# Mutating a nanobody against a response regulator receiver domain

Target, a response regulator receiver domain-containing protein from Oxalobacteraceae: MNIPRLVPEEGAALPSRRVLLIDDNDDARDLMGMVLELHGHQVAMAHNGLAGLDRARDFMPEVVFLDLGMPVMDGYETAVGLRGIPGLERVWIVALSGWNDQATLARTRLAGFDYHLTKPANFEIIDNFLYGDWTRLRQ

Starting nanobody (VHH): EVQLVESGGGLVQPGGSLRLSCAASGGTSSTDIMGWFRQAPGKEREFVAAILWSLGRTAYADSVKGRFTISADNSKNTAYLQMNSLKPEDTAVYYCAKVRNDFTIDWGQGTLVTVSS

Backbone model:
Amino acid sequence: MNIPRLVPEEGAALPSRRVLLIDDNDDARDLMGMVLELHGHQVAMAHNGLAGLDRARDFMPEVVFLDLGMPVMDGYETAVGLRGIPGLERVWIVALSGWNDQATLARTRLAGFDYHLTKPANFEIIDNFLYGDWTRLRQ
Amino acid sequence: EVQLVESGGGLVQPGGSLRLSCAASGGTSSTDIMGWFRQAPGKEREFVAAILWSLGRTAYADSVKGRFTISADNSKNTAYLQMNSLKPEDTAVYYCAKVRNDFTIDWGQGTLVTVSS
């Protein structure tokens, strides 16, 4: 999917995003968080869905990268929970999974995910998404 | 193929300083993140510092903030770690690292830093 990229006016920086990472793989989550922070984003992290919902209430993310295959509370349940938080009804929720088949894509759409990225993540794709024109992506 | 060569390790007294260098063969790009990790005897490898070449933005572990400074010289394809106010707890093998776009890491061979009186 090609997303039109935001083009800053001369002398202006690209916007910083508030990004929440929810993933039970500590090493992968922490590395992605460091990379995003180095690129100028504000990052919060959570190791499971329940912790992610708690963190989202006070962090108020613009984008959530959410692993689908977490134990206890999976990514689908977590996405539904995020939509129920006042002020986050329209947050961008991006699924991270090892699967890209039609059943996975259909289930993520029904759970209210806005976008899907197949693991392993590629930063160029993440960067293009974060600096894309989100008004053209929704609906 | 990328090869990372660390240098500058050695023995230093507490309160002293060292500067580590990491030369990257095969060049660097504007999306490259270079960094340093360390592993003390009997401990897991831990993050120390990283720099994004294109923007000069840096990140540090809390244990080294204010004492260590990472920098880059694109003309030499080299990252530097200036380590000041060294403590015995900083004793470790220091590994240069390059983070790829797919979030895998290329590792150097390591250079030993010993902080001891």
């Amino acid at each position: 999917m090609n997303i039109p990229r935001l083009v800053p006016e001369e002398g202006a920086a690209l916007p910083s995003r508030r990004v929440l990472l929810i993933d039970d793989n500590d090493d992968a989550r922490d590395l992605m968080g460091m990379v995003l922070e180095l690129h100028g984003h504000q990052v919060a992290m959570a190791h499971n869905g329940l912790a992610g919902l708690d963190r989202a209430r006070d962090f108020m993310p613009e984008v959530v990268f959410l692993d689908l295959g977490m134990p206890v509370m999976d990514g689908y349940e977590t996405a539904v929970g995020l939509r129920g938080i006042p002020g986050l009804e329209r947050v961008w929720i991006v699924a991270l999974s090892g699967w890209n088949d039609q059943a996975t894509l259909a289930r993520t759409r029904l759970a209210g995910f806005d976008y899907h990225l197949t693991k392993p993540a590629n930063f160029e794709i993440i960067d293009n998404f974060l600096y894309g024109d989100w008004t053209r992506l929704r609906q | 193929e990328v090869q990372l060569v660390e240098s500058g390790g050695g023995l230093v007294q507490p309160g002293g300083s060292l500067r580590l260098s990491c030369a990257a063969s095969g060049g660097t790009s504007s999306t490259d993140i270079m960094g340093w990790f360390r592993q003390a005897p009997g401990k897991e490898r831990e993050f120390v510092a990283a720099i994004l070449w294109s923007l000069g933005r840096t990140a540090y572990a809390d244990s080294v903030k204010g004492r260590f400074t990472i920098s880059a010289d694109n003309s030499k394809n080299t990252a530097y770690l200036q380590m000041n106010s060294l403590k015995p707890e900083d004793t470790a093998v220091y590994y240069c690292a390059k983070v790829r776009n797919d979030f895998t890491i290329d590792w150097g061979q390591g250079t030993l830093v010993t902080v001891s009186s």

The site combines a largely hydrophobic helical stretch of the target (Leu31, Met32, Met34, Val35, Leu38, His39) with a second segment running from Pro120 to Ile126. Initially, the nanobody's CDR1 and CDR2 lie against the first stretch, while CDR3 bridges both. Numbering is sequential along each chain, without an antibody scheme.

All structures and binding effects here come from computation, not experiment. Each round mutates the best design so far, called the reference.

## Round 1: I33T+F103Y

This pair gives a far poorer predicted binder and is dropped. In the reference, Ile33 of CDR1 rests on target Val35 and Leu38, while Phe103 of CDR3 sits among target Leu31, Met32, Val35, Ala121, Phe123 and Ile126. The mutant has no reliable pose. Both mutations bring a hydroxyl into nonpolar surroundings, so either could be responsible.

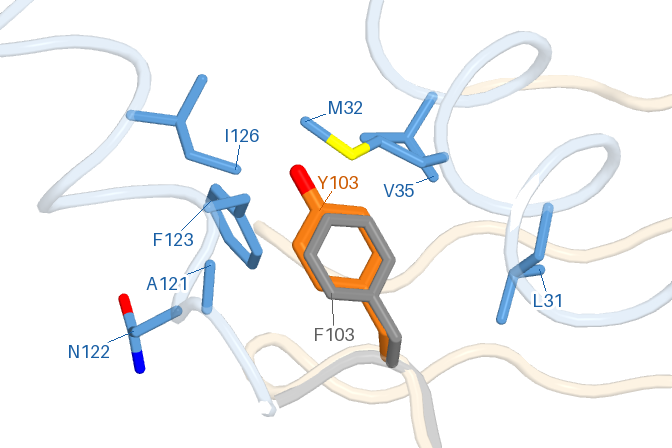
F103Y near target Leu31, Met32 and Phe123, with the old side chain gray, the new one orange and target residues blue. Only one of the repeated predictions is pictured each time, with dashes for its possible hydrogen bonds; a bond that most other predictions lack is treated as absent in the text.

## Round 2: S29D+F103I

Computed binding goes up, and this becomes the reference. CDR1 position 29 makes no lasting contact as Ser or Asp. Ile103 keeps target Leu31, Met32 and Phe123 but gives up Val35, Ala121 and Ile126, and the nanobody's Val99 leaves target Leu31. Reduced contact doesn't explain a gain. A compact aliphatic side chain may fit more comfortably than a ring, though Asp29 could also contribute.

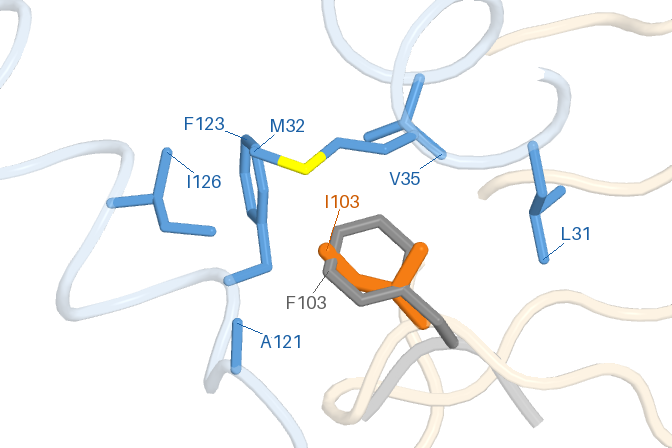
F103I among target Leu31, Met32, Val35 and Phe123.

## Round 3: I33E+D102I

Computed binding drops sharply, so the reference stands. Ile33 lies against target Met34, Val35 and Leu38, and Asp102 of CDR3 against target Pro120, but the mutant cannot be placed with confidence. Burying a carboxylate on that hydrophobic helix would be costly, although the loss of Asp102 may matter too.

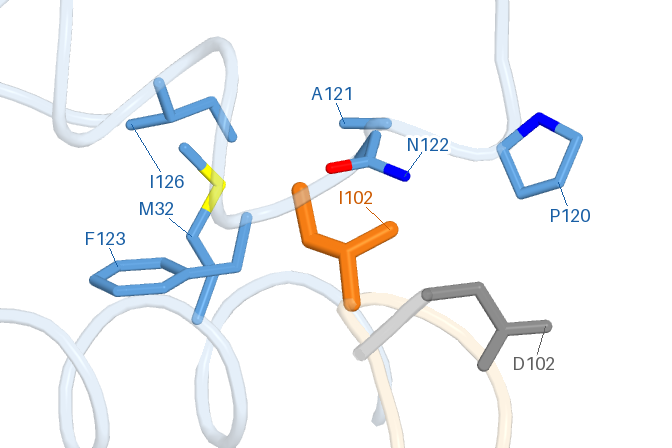
D102I near target Pro120 and Asn122, with the variant overlaid on the earlier pose.

## Round 4: T31P+W53I

The result is a better predicted binder, and both mutations carry forward. Thr31 in CDR1 has no stable contact, whereas Pro31 nestles against target Val35 and Phe123 and hydrogen-bonds through its backbone to target His39. The nanobody's Asn101 also gains a bond to the backbone of target Glu124. CDR2 position 53 stays off the target as Trp or Ile. The new contacts point toward proline, whose rigid ring may steady the loop, but the two effects are not separated.

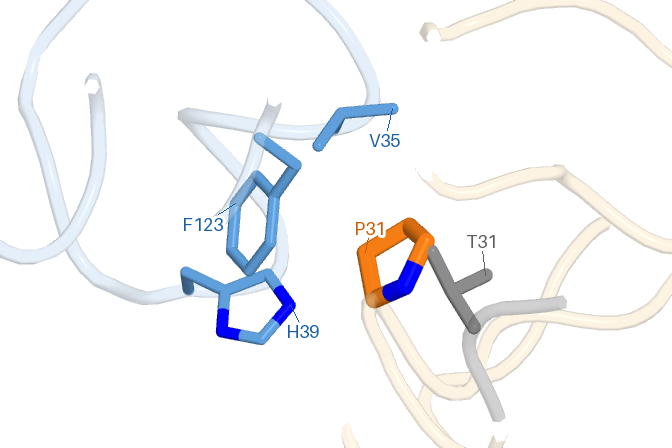
T31P beside target Val35, His39 and Phe123.

## Round 5: P31R+D102H

This is a much poorer predicted binder and is discarded. Without a dependable pose, nothing can be seen to replace Pro31's contacts with target Val35, His39 and Phe123, or Asp102's with target Pro120. A long, charged arginine seems ill suited to proline's nonpolar niche, but His102 may share the blame.

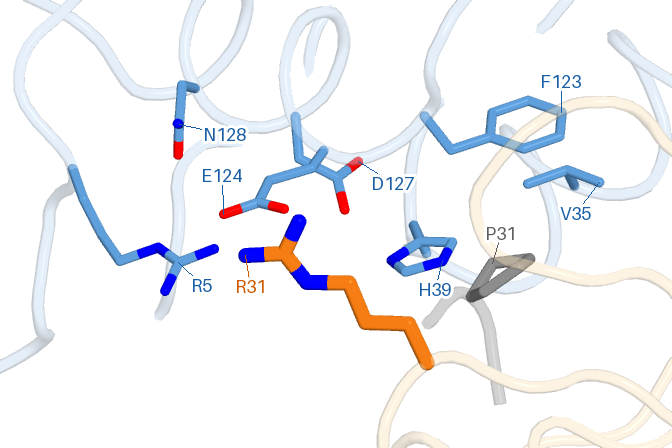
P31R with target Val35, His39, Phe123 and Glu124.

## Round 6: I33V

Computed binding rises, making this the new reference. Ile33 touches target Val35 and Leu38. Val33, one carbon smaller, keeps only Leu38, and Val99 of CDR3 now meets target Val35. As the sole mutation, it earns the credit. Plausibly the trim lets neighbouring side chains settle while keeping the spot hydrophobic.

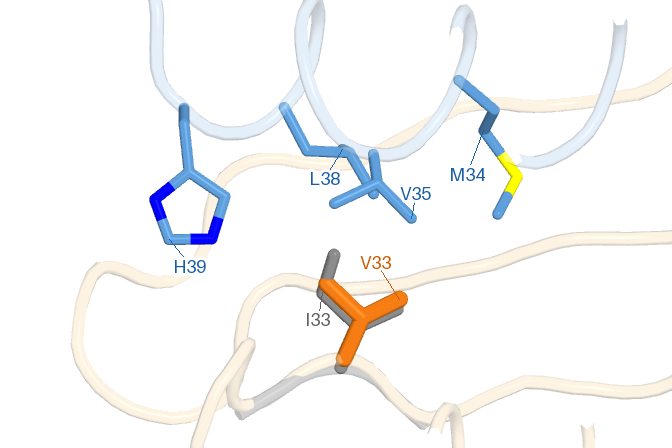
I33V facing target Met34, Val35 and Leu38.

## Round 7: I105L

Computed binding is essentially unchanged, and Ile105 stays. Both isomers at this CDR3 position lean on target Leu31, suggesting some freedom in shape. The nanobody's Asn101 loses one of its bonds to the backbone of target Phe123, at no evident cost.

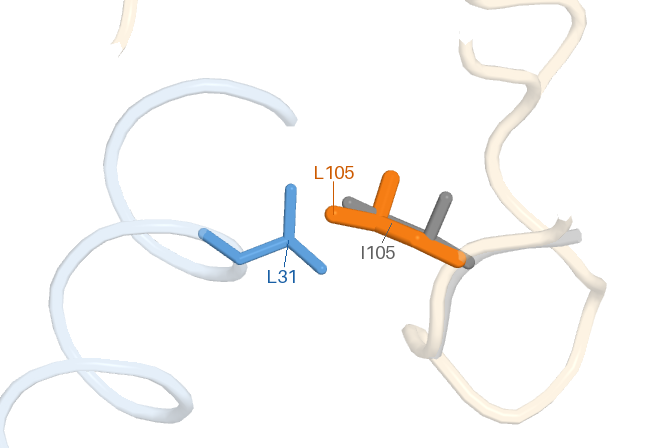
I105L next to target Leu31.

## Round 8: I51L

The mutant is a poorer predicted binder and is not kept. Ile51 in CDR2 only grazes target Leu38, and Leu51 makes no consistent contact. So small a difference hardly explains the decline. This position usually faces the nanobody's core, so altered support for CDR2 is a possibility.

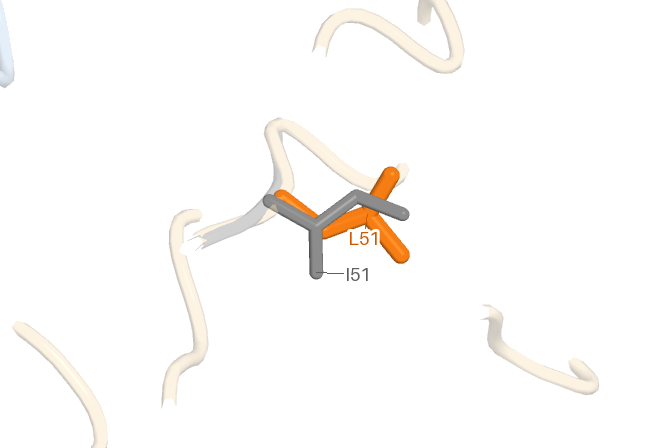
I51L, with no target residue near enough to draw.

## Round 9: P31Y+N101Y

Computed binding falls steeply, and the reference holds. Pro31 sits against target Val35 and Phe123. Asn101 of CDR3 hydrogen-bonds to target Asn122 and the backbone of Phe123 and Glu124, and also pairs backbone to backbone with Phe123. No trustworthy pose emerges with the tyrosines. Either ring could crowd the interface, and Tyr101 lacks asparagine's amide.

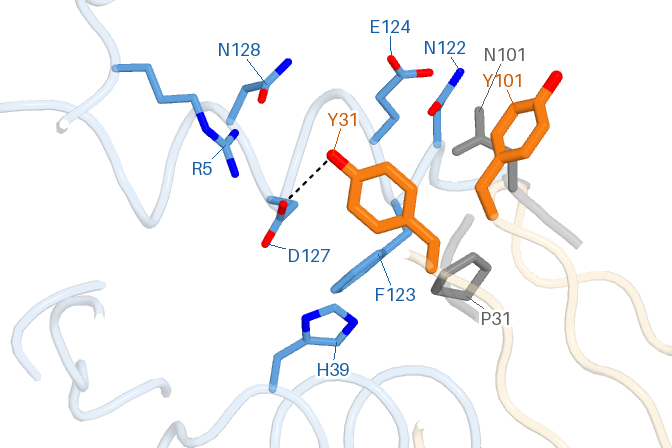
P31Y+N101Y near target His39, Asn122, Phe123 and Glu124.

## Round 10: P31S

Serine makes a far poorer predicted binder, so proline stays. Ser31 holds none of Pro31's contacts with target Val35, His39 and Phe123. The effects spread: Asn101 loses bonds to the backbone of target Phe123 and Glu124, Val99 shifts from target Val35 to Leu31, and Val33 picks up target Met34. Serine probably offers too little nonpolar surface to seat CDR1, which may in turn unsettle CDR3.

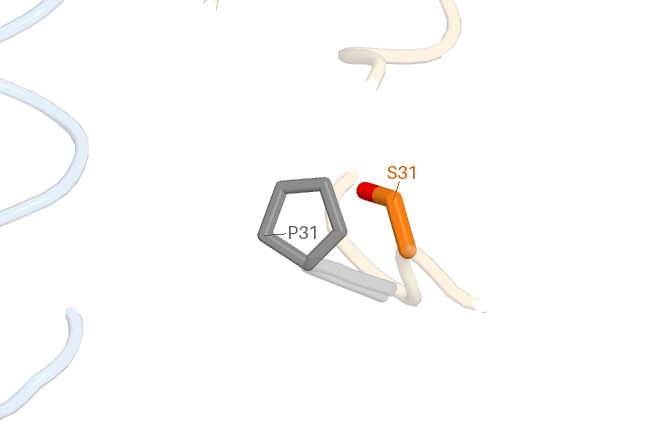
P31S, with the old binder overlaid on the new pose and no target residue within drawing range.

## Round 11: T28N

Computed binding stays about level, and the reference keeps Thr28. That CDR1 residue has no regular contact, and Asn28 merely brushes target Glu124. Swapping small polar residues at the rim appears to matter little.

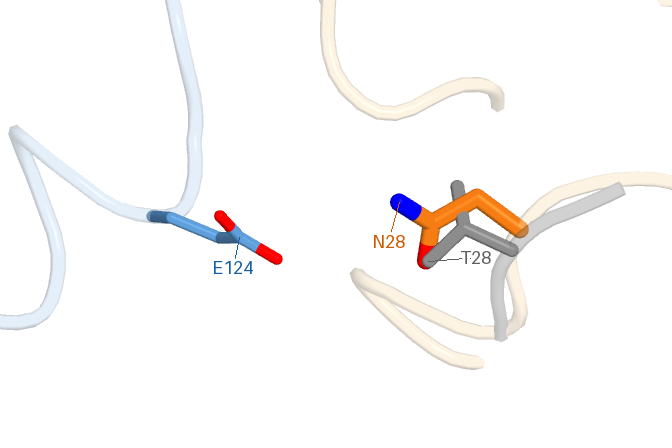
T28N near target Glu124.

## Round 12: P31T+N101L

Computed binding goes down, and neither mutation is kept. Here Thr31 reproduces proline's contacts with target Val35, His39 and Phe123, so the ring is not required for them. Leu101 retains the backbone pairing with target Phe123 but trades the amide's hydrogen bonds for packing against Phe123 and Glu124. Elsewhere, Ser30 leaves target Glu124, Ile103 leaves target Ala121, and Val99 gains target Leu31. The missing bonds are a likely cost, though threonine's flexibility could be another.

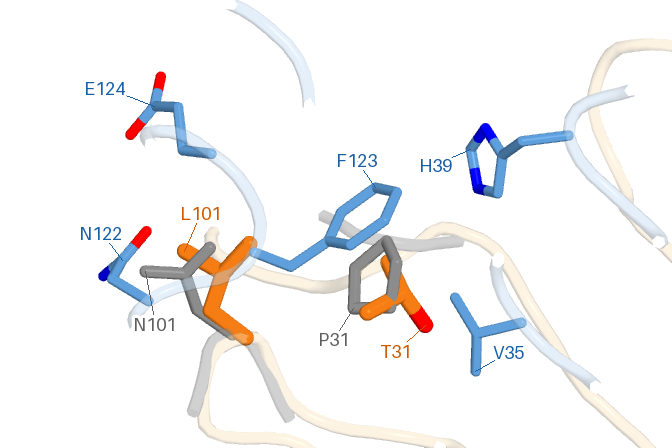
P31T+N101L against target Val35, His39, Asn122, Phe123 and Glu124.

## Round 13: V33F+N101G

This design is a much poorer predicted binder, has no credible pose and is set aside. Phenylalanine adds considerable bulk where Val33 meets target Leu38. Glycine removes the side chain that bonds to target Asn122 through Glu124 and may loosen CDR3. Either could be enough.

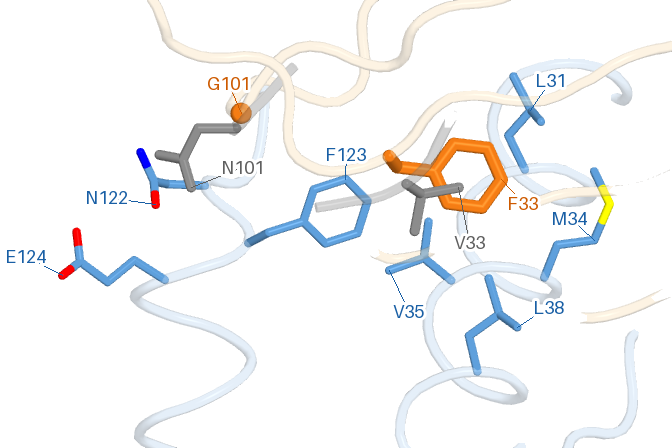
V33F+N101G with target Val35, Leu38, Asn122, Phe123 and Glu124.

## Round 14: R57W+T58Y

Computed binding goes down a long way, leaving the reference in place. Arg57 in CDR2 lies along target Leu38 and hydrogen-bonds to its backbone, while Thr58 has only glancing contact with that leucine. The aromatic pair yields no convincing pose, and this round cannot tell their effects apart.

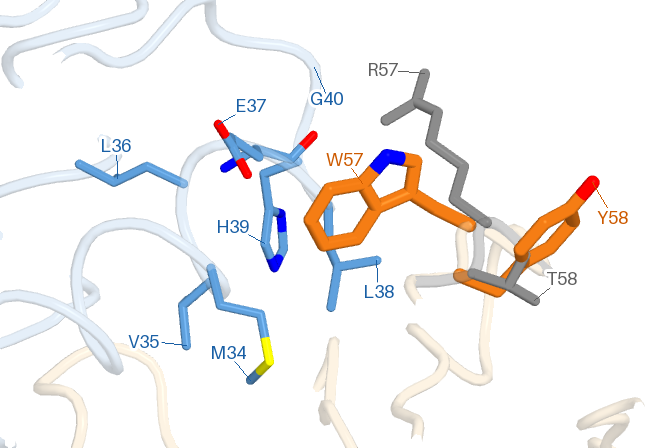
R57W+T58Y near target Leu38, His39 and Gly40, with the variant superposed on the earlier pose.

## Round 15: R57W

Alone, this mutation also gives a far poorer predicted binder, and Arg57 stays. The pose is again uncertain, so Tyr58 is not needed for the collapse. Target Leu38 sits near the end of a helix, where backbone carbonyls are exposed. Arginine's flexible chain can both cover the leucine and donate a hydrogen bond, which a rigid indole probably cannot manage here.

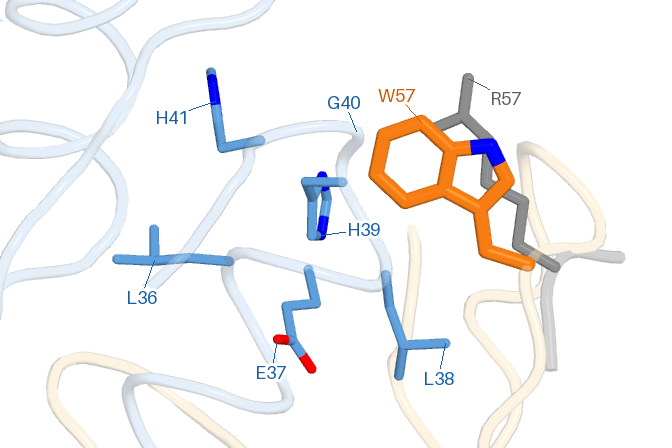
R57W beside target Leu38, His39 and Gly40, with the variant placed on the earlier pose.

## Round 16: L52I+I103F

Computed binding falls heavily, and the pair is rejected. Ile52 in CDR2 touches target Leu38 and His39 just as Leu52 does. Phe103 keeps target Met32 and Phe123 but exchanges Leu31 and Ala121 for Val35 and Ile126. Meanwhile Ala59 gains target Leu38 and Val99 gains target Leu31. The contacts don't account for so large a drop. It agrees with round 2 in favouring Ile103, but neither round isolates that position.

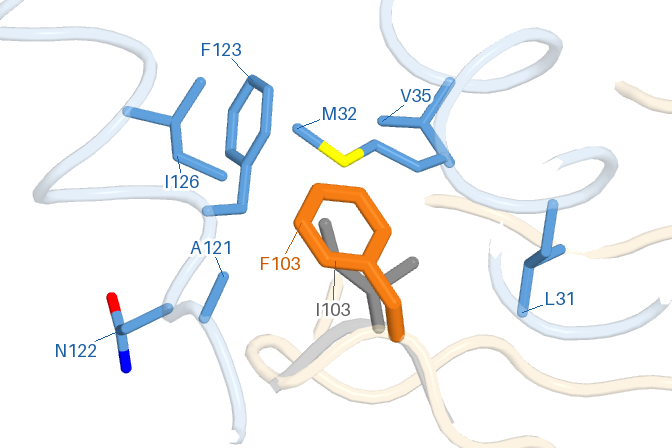
I103F among target Leu31, Met32, Val35, Phe123 and Ile126.

## Round 17: A50Q+D102E

The outcome is a much poorer predicted binder with no well-defined pose, and it is not adopted. Ala50 in CDR2 sits against target Met34, where a long polar glutamine may not fit. Glu102 keeps the charge of Asp102, which touches target Pro120, but its extra length could also interfere.

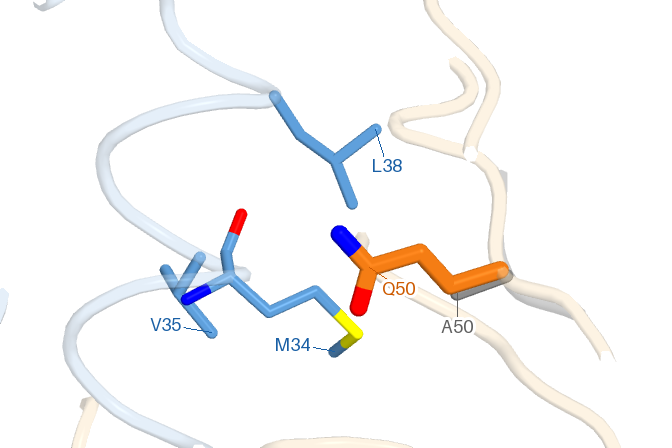
A50Q facing target Met34, Val35 and Leu38, with the variant overlaid on the earlier pose.

## Round 18: A50D+V99D

Computed binding plunges, and the reference is retained. Ala50 and Val99 cover target Met34 and Val35 respectively, and the mutant has no reliable placement. Each aspartate would have to shed water to face a nonpolar side chain, a likely penalty at either position.

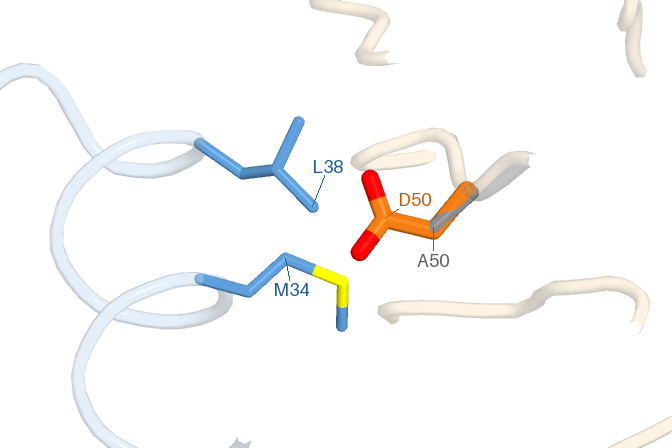
A50D near target Met34 and Leu38, with the variant superposed on the earlier pose.

## The final design

The best design comes from round 6 and carries S29D+T31P+I33V+W53I+F103I. It is a far better predicted binder than the start, with a confidently modelled interface.

Final sequence: EVQLVESGGGLVQPGGSLRLSCAASGGTDSPDVMGWFRQAPGKEREFVAAILISLGRTAYADSVKGRFTISADNSKNTAYLQMNSLKPEDTAVYYCAKVRNDITIDWGQGTLVTVSS

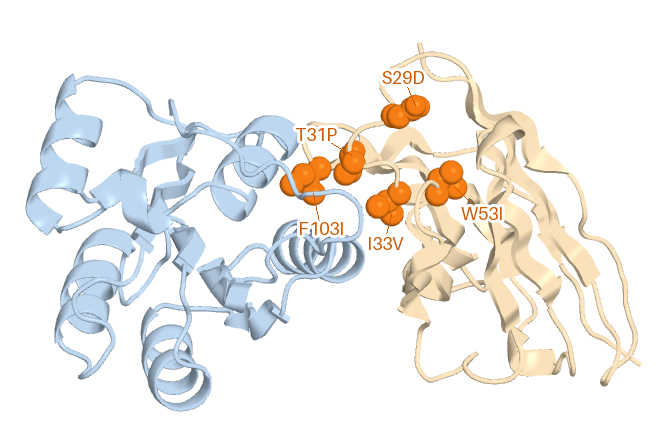
The final complex, with the target pale blue, the nanobody pale orange and side chains that differ from the start as orange spheres.

## What this target wants

The predictions favour compact hydrophobic side chains over the target's nonpolar face. The nanobody's Pro31 covers target Val35 and Phe123, Val33 covers Leu38, and Val99 covers Val35. Ile103 fits among target Leu31, Met32, Ala121 and Phe123. Phe47 and Ala50 meet target Met34, Leu52 meets Leu38 and His39, and either Ile or Leu at 105 serves for Leu31.

At the edges, they favour hydrogen bonds: Arg57 to the backbone of target Leu38, Asn101 to target Asn122 through Glu124, and the backbone of Pro31 to target His39. Asp102, against target Pro120, is worth keeping, although it is never mutated alone.

Single mutations argue against Ser31, Trp57 and, less strongly, Leu51. Paired mutations suggest avoiding charge or polarity at nanobody positions 33, 50 and 99, aromatic bulk at 31, 33 and 103, and loss of the amide at 101.